Side-chain edits in a minibinder against a CoA-binding domain protein

The surface this binder covers is mostly helical, with some neighboring strand and loop, and it mixes greasy side chains with polar and charged ones. It belongs to a CoA-binding domain-containing protein from Gammaproteobacteria.

The target sequence is: MSTELIHDRYDLEEHKIVETLKKVKTIALIGASSKPERDSYKVMSFLINEGYQVFPINPLLSGTTIMEQKVYGCLGDVPSPIDMLDVFRQSKYLYDIVVEATQANITTIWTQLGVTEASAELLAIKSGITMIVNRCPAIEIPRLKLALNTD

The starting design, a minibinder of 71 residues, is: PSEALKILKEEYEKFSEEEKKKAEKMPAGVYKILKKVKNVEELLKIFKLLIKQGYKEVASYVIYYAVKSNQ

The two are predicted to dock like this:
Amino acid sequence: MSTELIHDRYDLEEHKIVETLKKVKTIALIGASSKPERDSYKVMSFLINEGYQVFPINPLLSGTTIMEQKVYGCLGDVPSPIDMLDVFRQSKYLYDIVVEATQANITTIWTQLGVTEASAELLAIKSGITMIVNRCPAIEIPRLKLALNTD
Amino acid sequence: PSEALKILKEEYEKFSEEEKKKAEKMPAGVYKILKKVKNVEELLKIFKLLIKQGYKEVASYVIYYAVKSNQ
């Protein structure tokens, strides 16, 4: 007797990624930077060009702008609903970021390459939060555009 | 034993010995969360969600905890 629990999972990560990218419209980018050489800057530019509304988050840059987007000091300062977090912080901060997401009623978290933490992932699942872990939208979207462009 | 525990024990045996050994050393933060889960039915629900969403390593922690705590 095969079970759905283990055998069904090998292609489901790609499906989760595609479903998330199609559904999300607003993104809070955690660890935003004004420096063009930083990955968070490059990915922010990419996301804006793809049509997403991006709210850059950085306490040290609060009140400034990046790419004409107001920078907020924390998630609670963002005046609009946030569909997804995009996380450029070190893994050691991920658990607290998941806690903040639950407090802001954010149900989707995307963590960038190298940002993984097992207790944060478990907390997210228990809290009803979908996580895309250790991926970059600037890699996944071009790779998946043939799939996203099929009806 | 409940039906949920029976399912979890069956799924546990599908993990490799390497995965089981790694799960024995789960991070303390994971263990703290699992201690607070009400019952084995919730552990099964969490396990299924973790597998569905591709969190196999974390799922191995959950299933190890569920099986060893309910021997």
């Amino acid at each position: 007797m095969s079970t759905e629990l283990i055998h069904d999972r090998y292609d489901l990560e790609e499906h989760k990624i595609v479903e998330t990218l199609k559904k999300v419209k607003t993104i809070a980018l955690i660890g935003a930077s004004s420096k063009p050489e930083r990955d968070s800057y490059k990915v922010m530019s990419f996301l804006i060009n793809e049509g997403y509304q991006v709210f850059p988050i950085n306490p040290l840059l609060s009140g400034t702008t990046i790419m004409e987007q107001k920078v907020y000091g924390c998630l609670g300062d963002v005046p609009s609903p946030i569909d997804m977090l995009d996380v450029f912080r070190q893994s050691k901060y991920l658990y607290d970021i998941v806690v903040e997401a639950t407090q802001a009623n954010i149900t989707t978290i995307w963590t960038q390459l190298g940002v993984t933490e097992a207790s944060a992932e478990l907390l997210a699942i228990k809290s009803g939060i979908t996580m895309i872990v250790n991926r970059c939208p600037a890699i996944e979207i071009p790779r998946l555009k043939l799939a996203l462009n099929t009806d | 034993p409940s039906e949920a525990l029976k399912i979890l024990k069956e799924e546990y045996e599908k993990f490799s010995e390497e995965e089981k050994k790694k799960a024995e050393k789960m991070p303390a933060g994971v263990y703290k969360i699992l201690k607070k889960v009400k019952n084995v039915e919730e552990l099964l629900k969490i396990f299924k969600l973790l597998i569905k969403q591709g969190y196999k390593e974390v799922a191995s922690y959950v299933i190890y905890y569920a099986v060893k705590s309910n021997q």

All structures and binding changes here are computed, and none is measured at the bench. Each mutant is made from the running best and compared with it. That role first falls to the starting design, which has no reliably predicted position on the target.

Mutant 1. The edit is Val30 to Leu, in the binder's third helix, where the valine's contacts are still undefined. If the binder is given this leucine, it is predicted to bind the target worse, so valine stays. Leucine is a slightly larger greasy residue, but the mutant cannot be placed with confidence either, and no contact explains the drop.

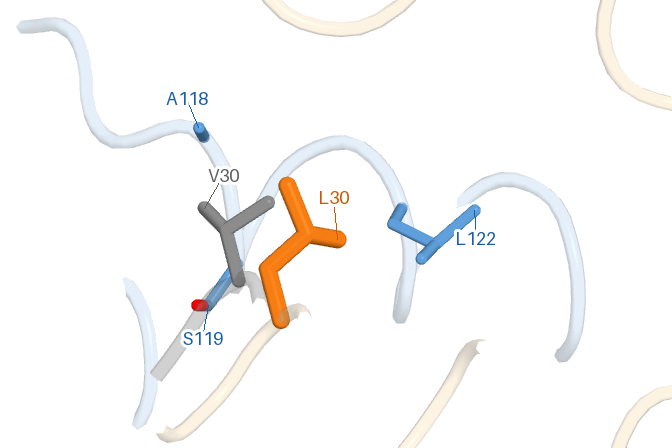
Val30 to Leu, with the old side chain in gray, the new one in orange, and target residues Ala118, Ser119 and Leu122 in blue. In every panel, a dashed line is a polar contact in that particular model; the text counts only contacts that most of the models share.

Mutant 2. Phe47 to Tyr adds a hydroxyl to an aromatic ring in the binder's fourth helix, a ring with no established partner on the target. What this edit does, basically, is leave predicted binding as it was. The binder's placement remains uncertain, and the edit is not kept.

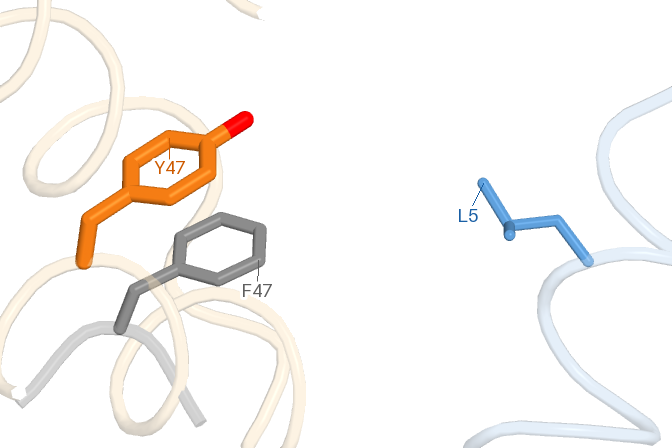
Phe47 to Tyr, shown with target residue Leu5.

Mutant 3. Lys52 to Tyr, also in the fourth helix, trades a flexible, positive side chain of unknown contacts for an aromatic one. Once the tyrosine is in place, the binder is expected to bind about as before. No dependable docking emerges, and the starting design remains the running best.

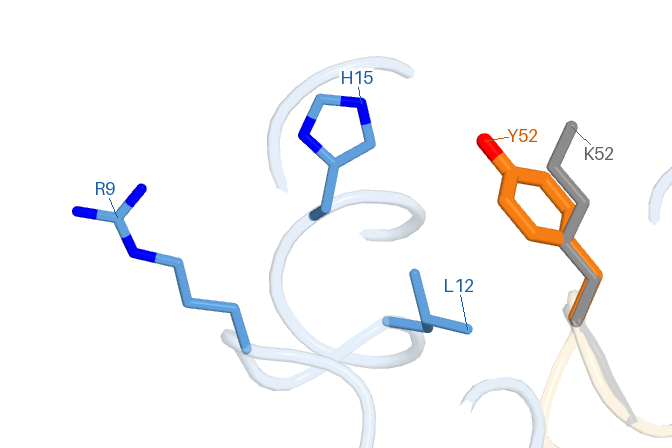
Lys52 to Tyr, shown with target residues Arg9, Leu12 and His15.

Mutant 4. Leu49 to Ile keeps the size of a fourth-helix side chain but moves its branch closer to the backbone. What the leucine touches is unresolved. Given isoleucine, the binder is predicted to bind worse, so leucine stays. There is no trustworthy interface to inspect, though isoleucine's weaker preference for helices may contribute.

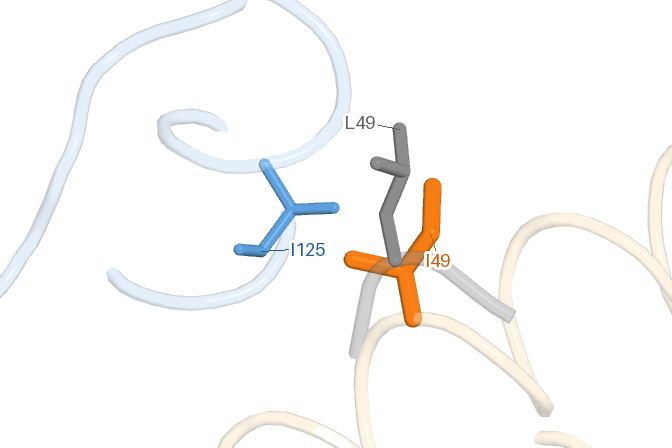
Leu49 to Ile, shown with target residue Ile125.

Mutant 5. Gly29 to Glu puts an acidic side chain in the binder's third helix, at a glycine with no assignable contacts. Its predicted effect is to reduce binding, and it is set aside. The complex is still too uncertain to say whether charge or bulk is responsible.

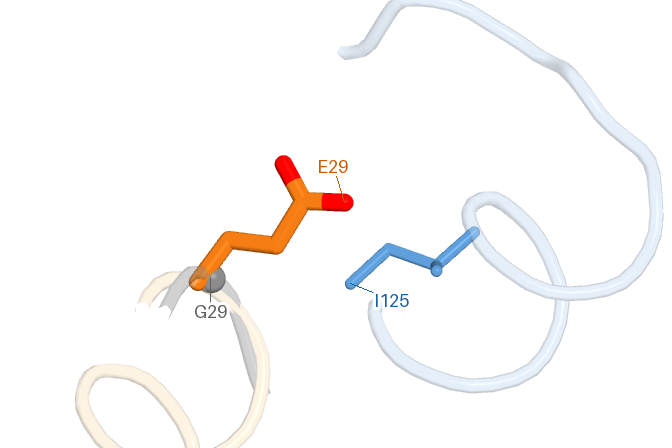
Gly29 to Glu, with the old binder laid onto the new pose and target residue Ile125 drawn.

Mutant 6. Tyr55 to Lys changes the loop between the binder's fourth and fifth helices, where the tyrosine has no defined partner. Once the lysine is in place, the binder is predicted to bind far more tightly, and this mutant becomes the running best. The binder now has a well-defined seat. Lys55 lies against target Glu121, forms a salt bridge with it, and hydrogen bonds to the backbone of target Met131. Pairing opposite charges, which tyrosine cannot do, probably anchors the loop.

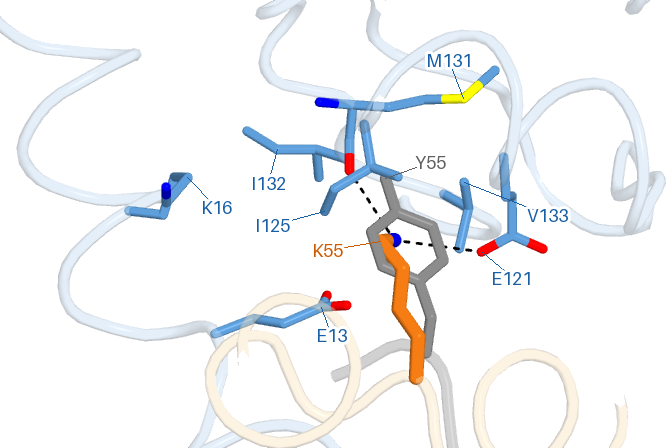
Tyr55 to Lys, shown with target residues including Glu121, Met131 and Val133.

Mutant 7. Leu49 to Val shortens a fourth-helix side chain that, in the new running best, rests on target Ile125. If the binder is given valine here, it is expected to bind far worse, so the edit is dropped. Valine still meets Ile125, but other contacts rearrange. Binder Val30 and Val58 gain target Leu122, while Val58 leaves target Glu121, binder Ile46 leaves target Lys126, and binder Lys55 loses its hydrogen bond to the target backbone. The shorter, beta-branched residue may seat the helix less well.

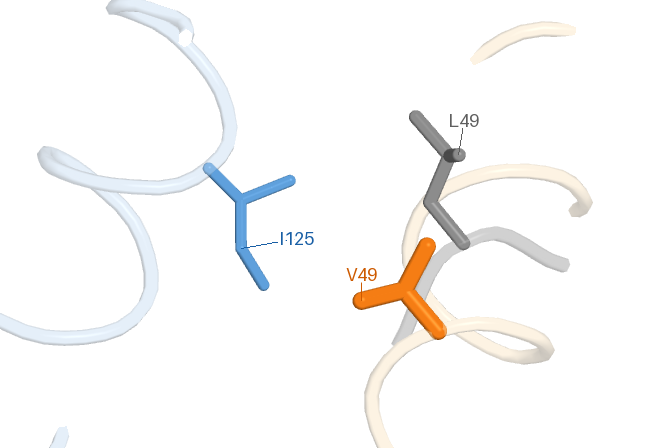
Leu49 to Val, shown with target residue Ile125.

Mutant 8. Val58 to Met lengthens a residue in the binder's fifth helix that sits against target Ala118 and Glu121. What this does is cut predicted binding sharply, and valine is retained. The mutant has no convincing placement on the target. Alanine lets a partner helix come close, so there may be room for only a compact side chain opposite it.

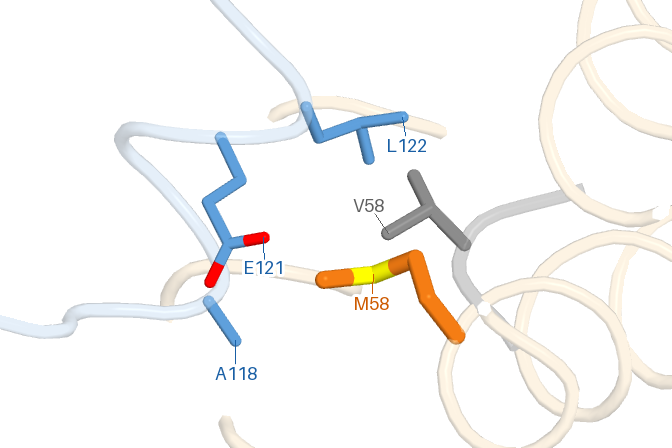
Val58 to Met, shown with target residues Ala118, Glu121 and Leu122.

Mutant 9. Leu34 to Phe puts a ring where the binder's third helix meets target Leu122. With phenylalanine in place, the binder is expected to bind far more loosely, so leucine stays. The modelled docking becomes unreliable. Both residues are hydrophobic, which points to shape: a broad, rigid ring may not fit where two leucines nest together.

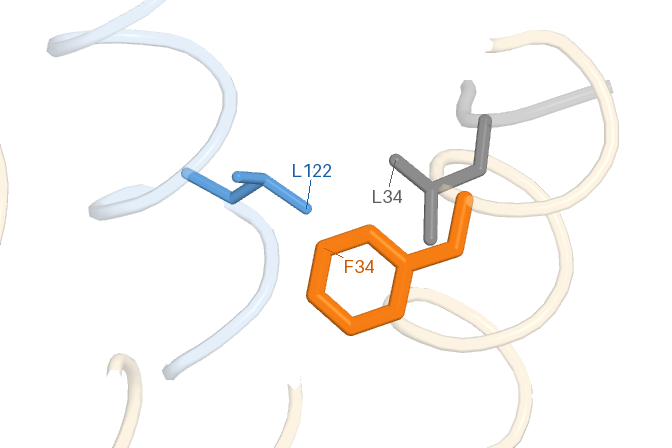
Leu34 to Phe, shown with target residue Leu122.

Mutant 10. Gly29 to Ala adds a methyl group at a third-helix position that only grazes target Ser119. Given alanine, the binder is predicted to bind worse, and glycine is kept. Alanine brushes Ser119 just as lightly, while binder Ile46 loses touch with target Lys126. These contacts explain little, but since glutamate also fares worse here, the position may favor having no side chain.

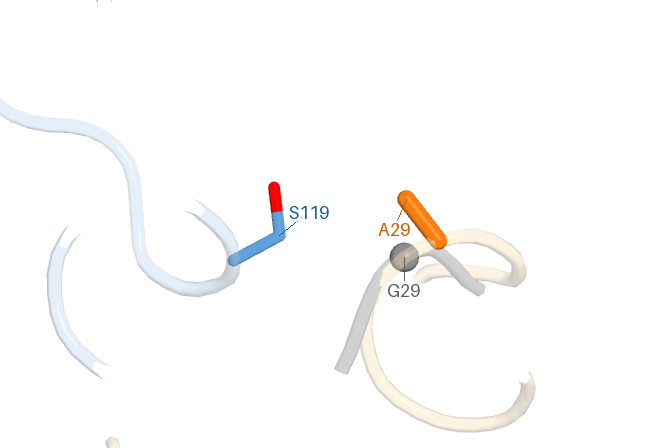
Gly29 to Ala, shown with target residue Ser119.

Mutant 11. Leu50 to Glu places a negative charge on a fourth-helix position that presses against target Ile125. The computed effect is a large loss of binding, and the edit is discarded. The binder no longer settles into a clear position. Glutamate probably removes a greasy contact and adds a charge that is costly to bury, perhaps also repelling target Glu121.

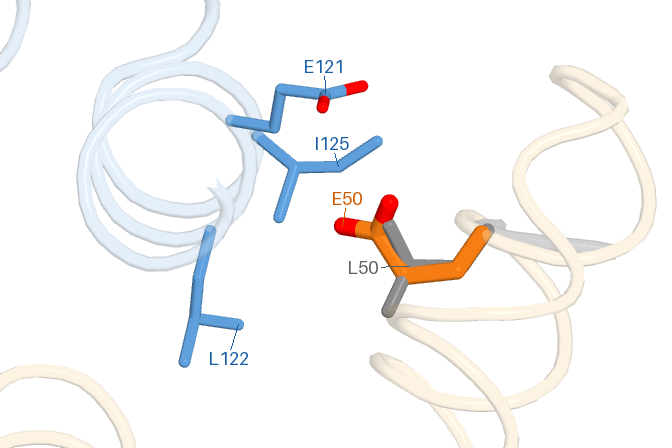
Leu50 to Glu, with the mutant laid onto the earlier design's pose and target residues Glu121, Leu122 and Ile125 drawn.

Mutant 12. Leu49 to Tyr brings a large, polar-tipped ring to the neighboring binder position, which also contacts target Ile125. Once this edit is made, the binder is predicted to bind more loosely, so the running best stands. Tyr49 keeps the Ile125 contact, and both it and binder Gln53 hydrogen bond to target Lys16. However, binder Lys55 loses its packing against Glu121 and its bond to Met131, and binder Ile46 leaves target Lys126. With isoleucine and valine also falling short, leucine's particular shape seems to matter more than extra hydrogen bonds.

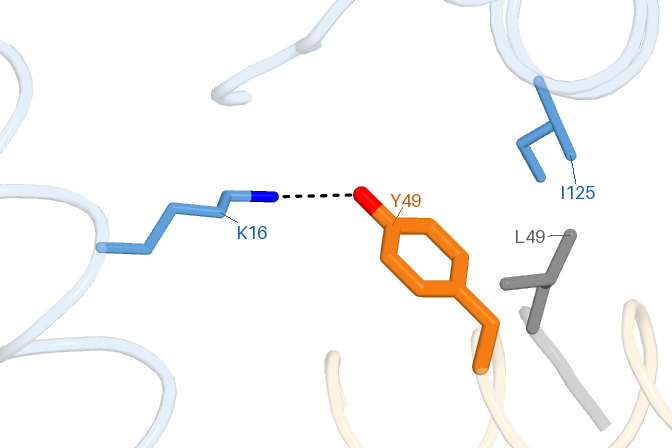
Leu49 to Tyr, shown with target residues Lys16 and Ile125.

Mutant 13. Glu11 to Tyr alters the binder's first helix, where the glutamate makes no consistent contact with the target. If the binder is given this tyrosine, it is expected to bind much the same, and the edit is not carried forward. The binder shifts, with Tyr11 reaching target Leu5 and Lys55 leaning on target Met131. Added contacts alone evidently need not improve the prediction.

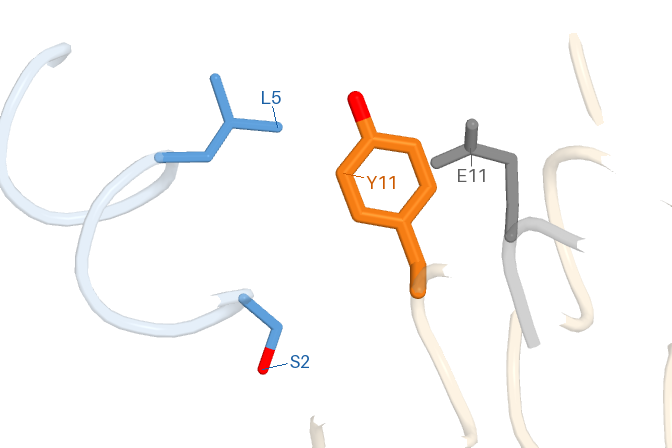
Glu11 to Tyr, shown with target residues Ser2 and Leu5.

Mutant 14. Lys55 to Arg changes the binder loop residue that pairs with target Glu121 and bonds to the backbone of Met131. What this edit does is boost predicted binding greatly, making it the running best. Arg55 keeps the salt bridge, gives up the backbone bond, and lies against target Thr116 and Val133. Binder Lys52 gains target Leu12, and binder Val58 trades Glu121 for Leu122. Binder Ile46 leaves Lys126, so that contact appears dispensable. Arginine's longer reach and flat tip probably let it pair charges while covering more surface.

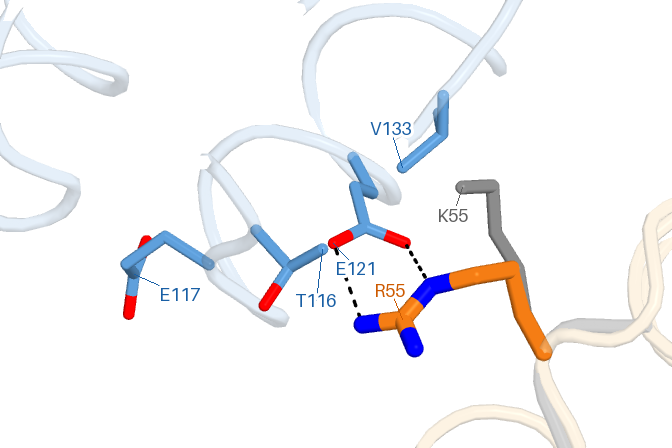
Lys55 to Arg, with the old binder laid onto the new pose and target residues Thr116, Glu117, Glu121 and Val133 drawn.

Mutant 15. Arg55 to Met puts a long, neutral side chain in place of the one contacting target Thr116, Glu121 and Val133. With methionine there, the binder is expected to bind far more loosely, so arginine stays. Its position on the target becomes uncertain. Methionine can pack but cannot form a salt bridge, which suggests that length without charge is insufficient.

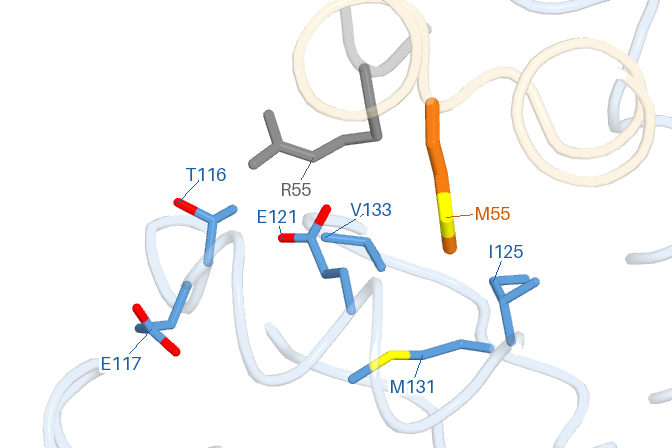
Arg55 to Met, shown with target residues including Thr116, Glu121 and Val133.

Mutant 16. Ile33 to Asn makes a third-helix residue polar, where the isoleucine spans target Ser119, Leu122, Leu123 and Lys126. Given asparagine, the binder is predicted to bind far worse, and the edit is dropped. Asn33 hydrogen bonds to the backbone of Ser119, and the backbones of binder Gly29 and Val30 also bond to that serine. The isoleucine's packing is gone, however, and bonds that water could equally supply probably cannot make up for it.

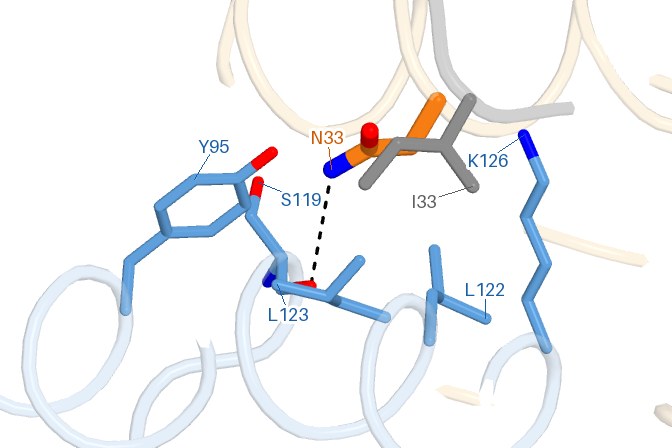
Ile33 to Asn, shown with target residues Tyr95, Ser119, Leu122, Leu123 and Lys126.

Mutant 17. Arg55 to Thr swaps the binder's salt-bridge partner for target Glu121 for a short, neutral residue. The predicted result is much weaker binding, and arginine is retained. Thr55 only skims target Arg9, Glu121 and Val133. Binder Ile46 regains target Lys126, while binder Val58 loses Leu122. Like tyrosine and methionine, threonine lacks the positive charge this position appears to need.

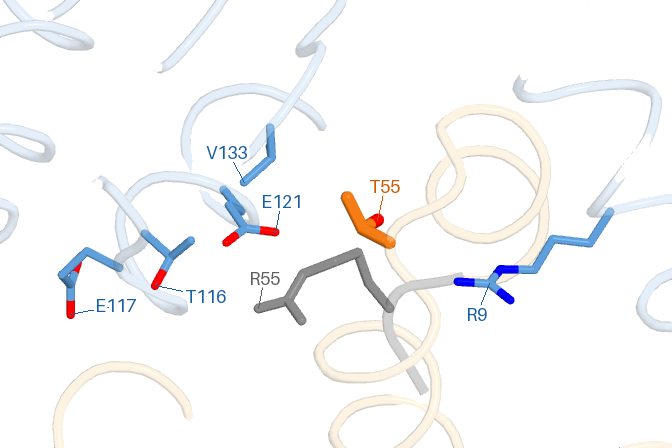
Arg55 to Thr, shown with target residues including Arg9, Glu121 and Val133.

Mutant 18. Ile51 to Leu reshapes a residue in the binder's fourth helix that has no lasting contact with the target. Once leucine is substituted, the binder is predicted to bind about as before, and the running best is unchanged. Leucine finds no regular partner either, which probably explains why so mild a swap matters little.

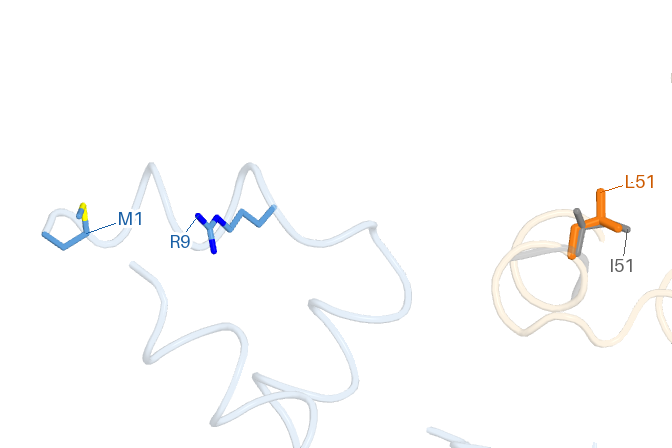
Ile51 to Leu, shown with target residues Met1 and Arg9.

The best design overall is mutant 14, which differs from the start only by Tyr55 to Arg. Its interface is modelled with confidence, and its predicted binding is far better than that of the starting design.

Its sequence is: PSEALKILKEEYEKFSEEEKKKAEKMPAGVYKILKKVKNVEELLKIFKLLIKQGRKEVASYVIYYAVKSNQ

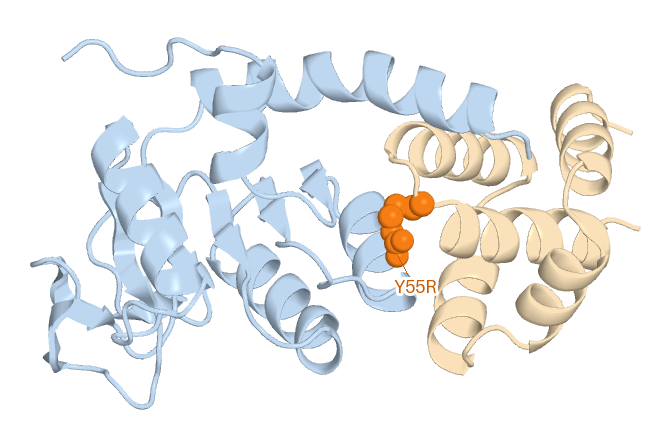
The whole final complex, with the target in pale blue, the binder in pale orange, and the side chain of the Tyr55 to Arg edit as orange spheres.

Against this target, the predictions favor a long, positive side chain at binder position 55, paired with target Glu121. Arginine, which also reaches target Thr116 and Val133, ranks well above lysine, while the neutral residues tried there fare poorly.

They also favor closely fitted aliphatic side chains along the target helix from Ala118 to Lys126. Binder Val30, Ile33, Leu34 and Val58 gather around target Leu122, and binder Ile46, Leu49 and Leu50 cover target Ile125. Binder Val37, Lys52 and Tyr61 complete the footprint at target Lys126, Leu12 and Ala118 respectively, though their individual worth in this interface is untested.

The predicted liabilities are polar or charged residues at binder positions 33 and 50, added bulk at 29, 30, 34 and 58, and departures from leucine at 49. The edits tried at 11, 47 and 51 make little difference. Above all, the predictions favor keeping the salt bridge and the snug hydrophobic fit over trading either for new hydrogen bonds.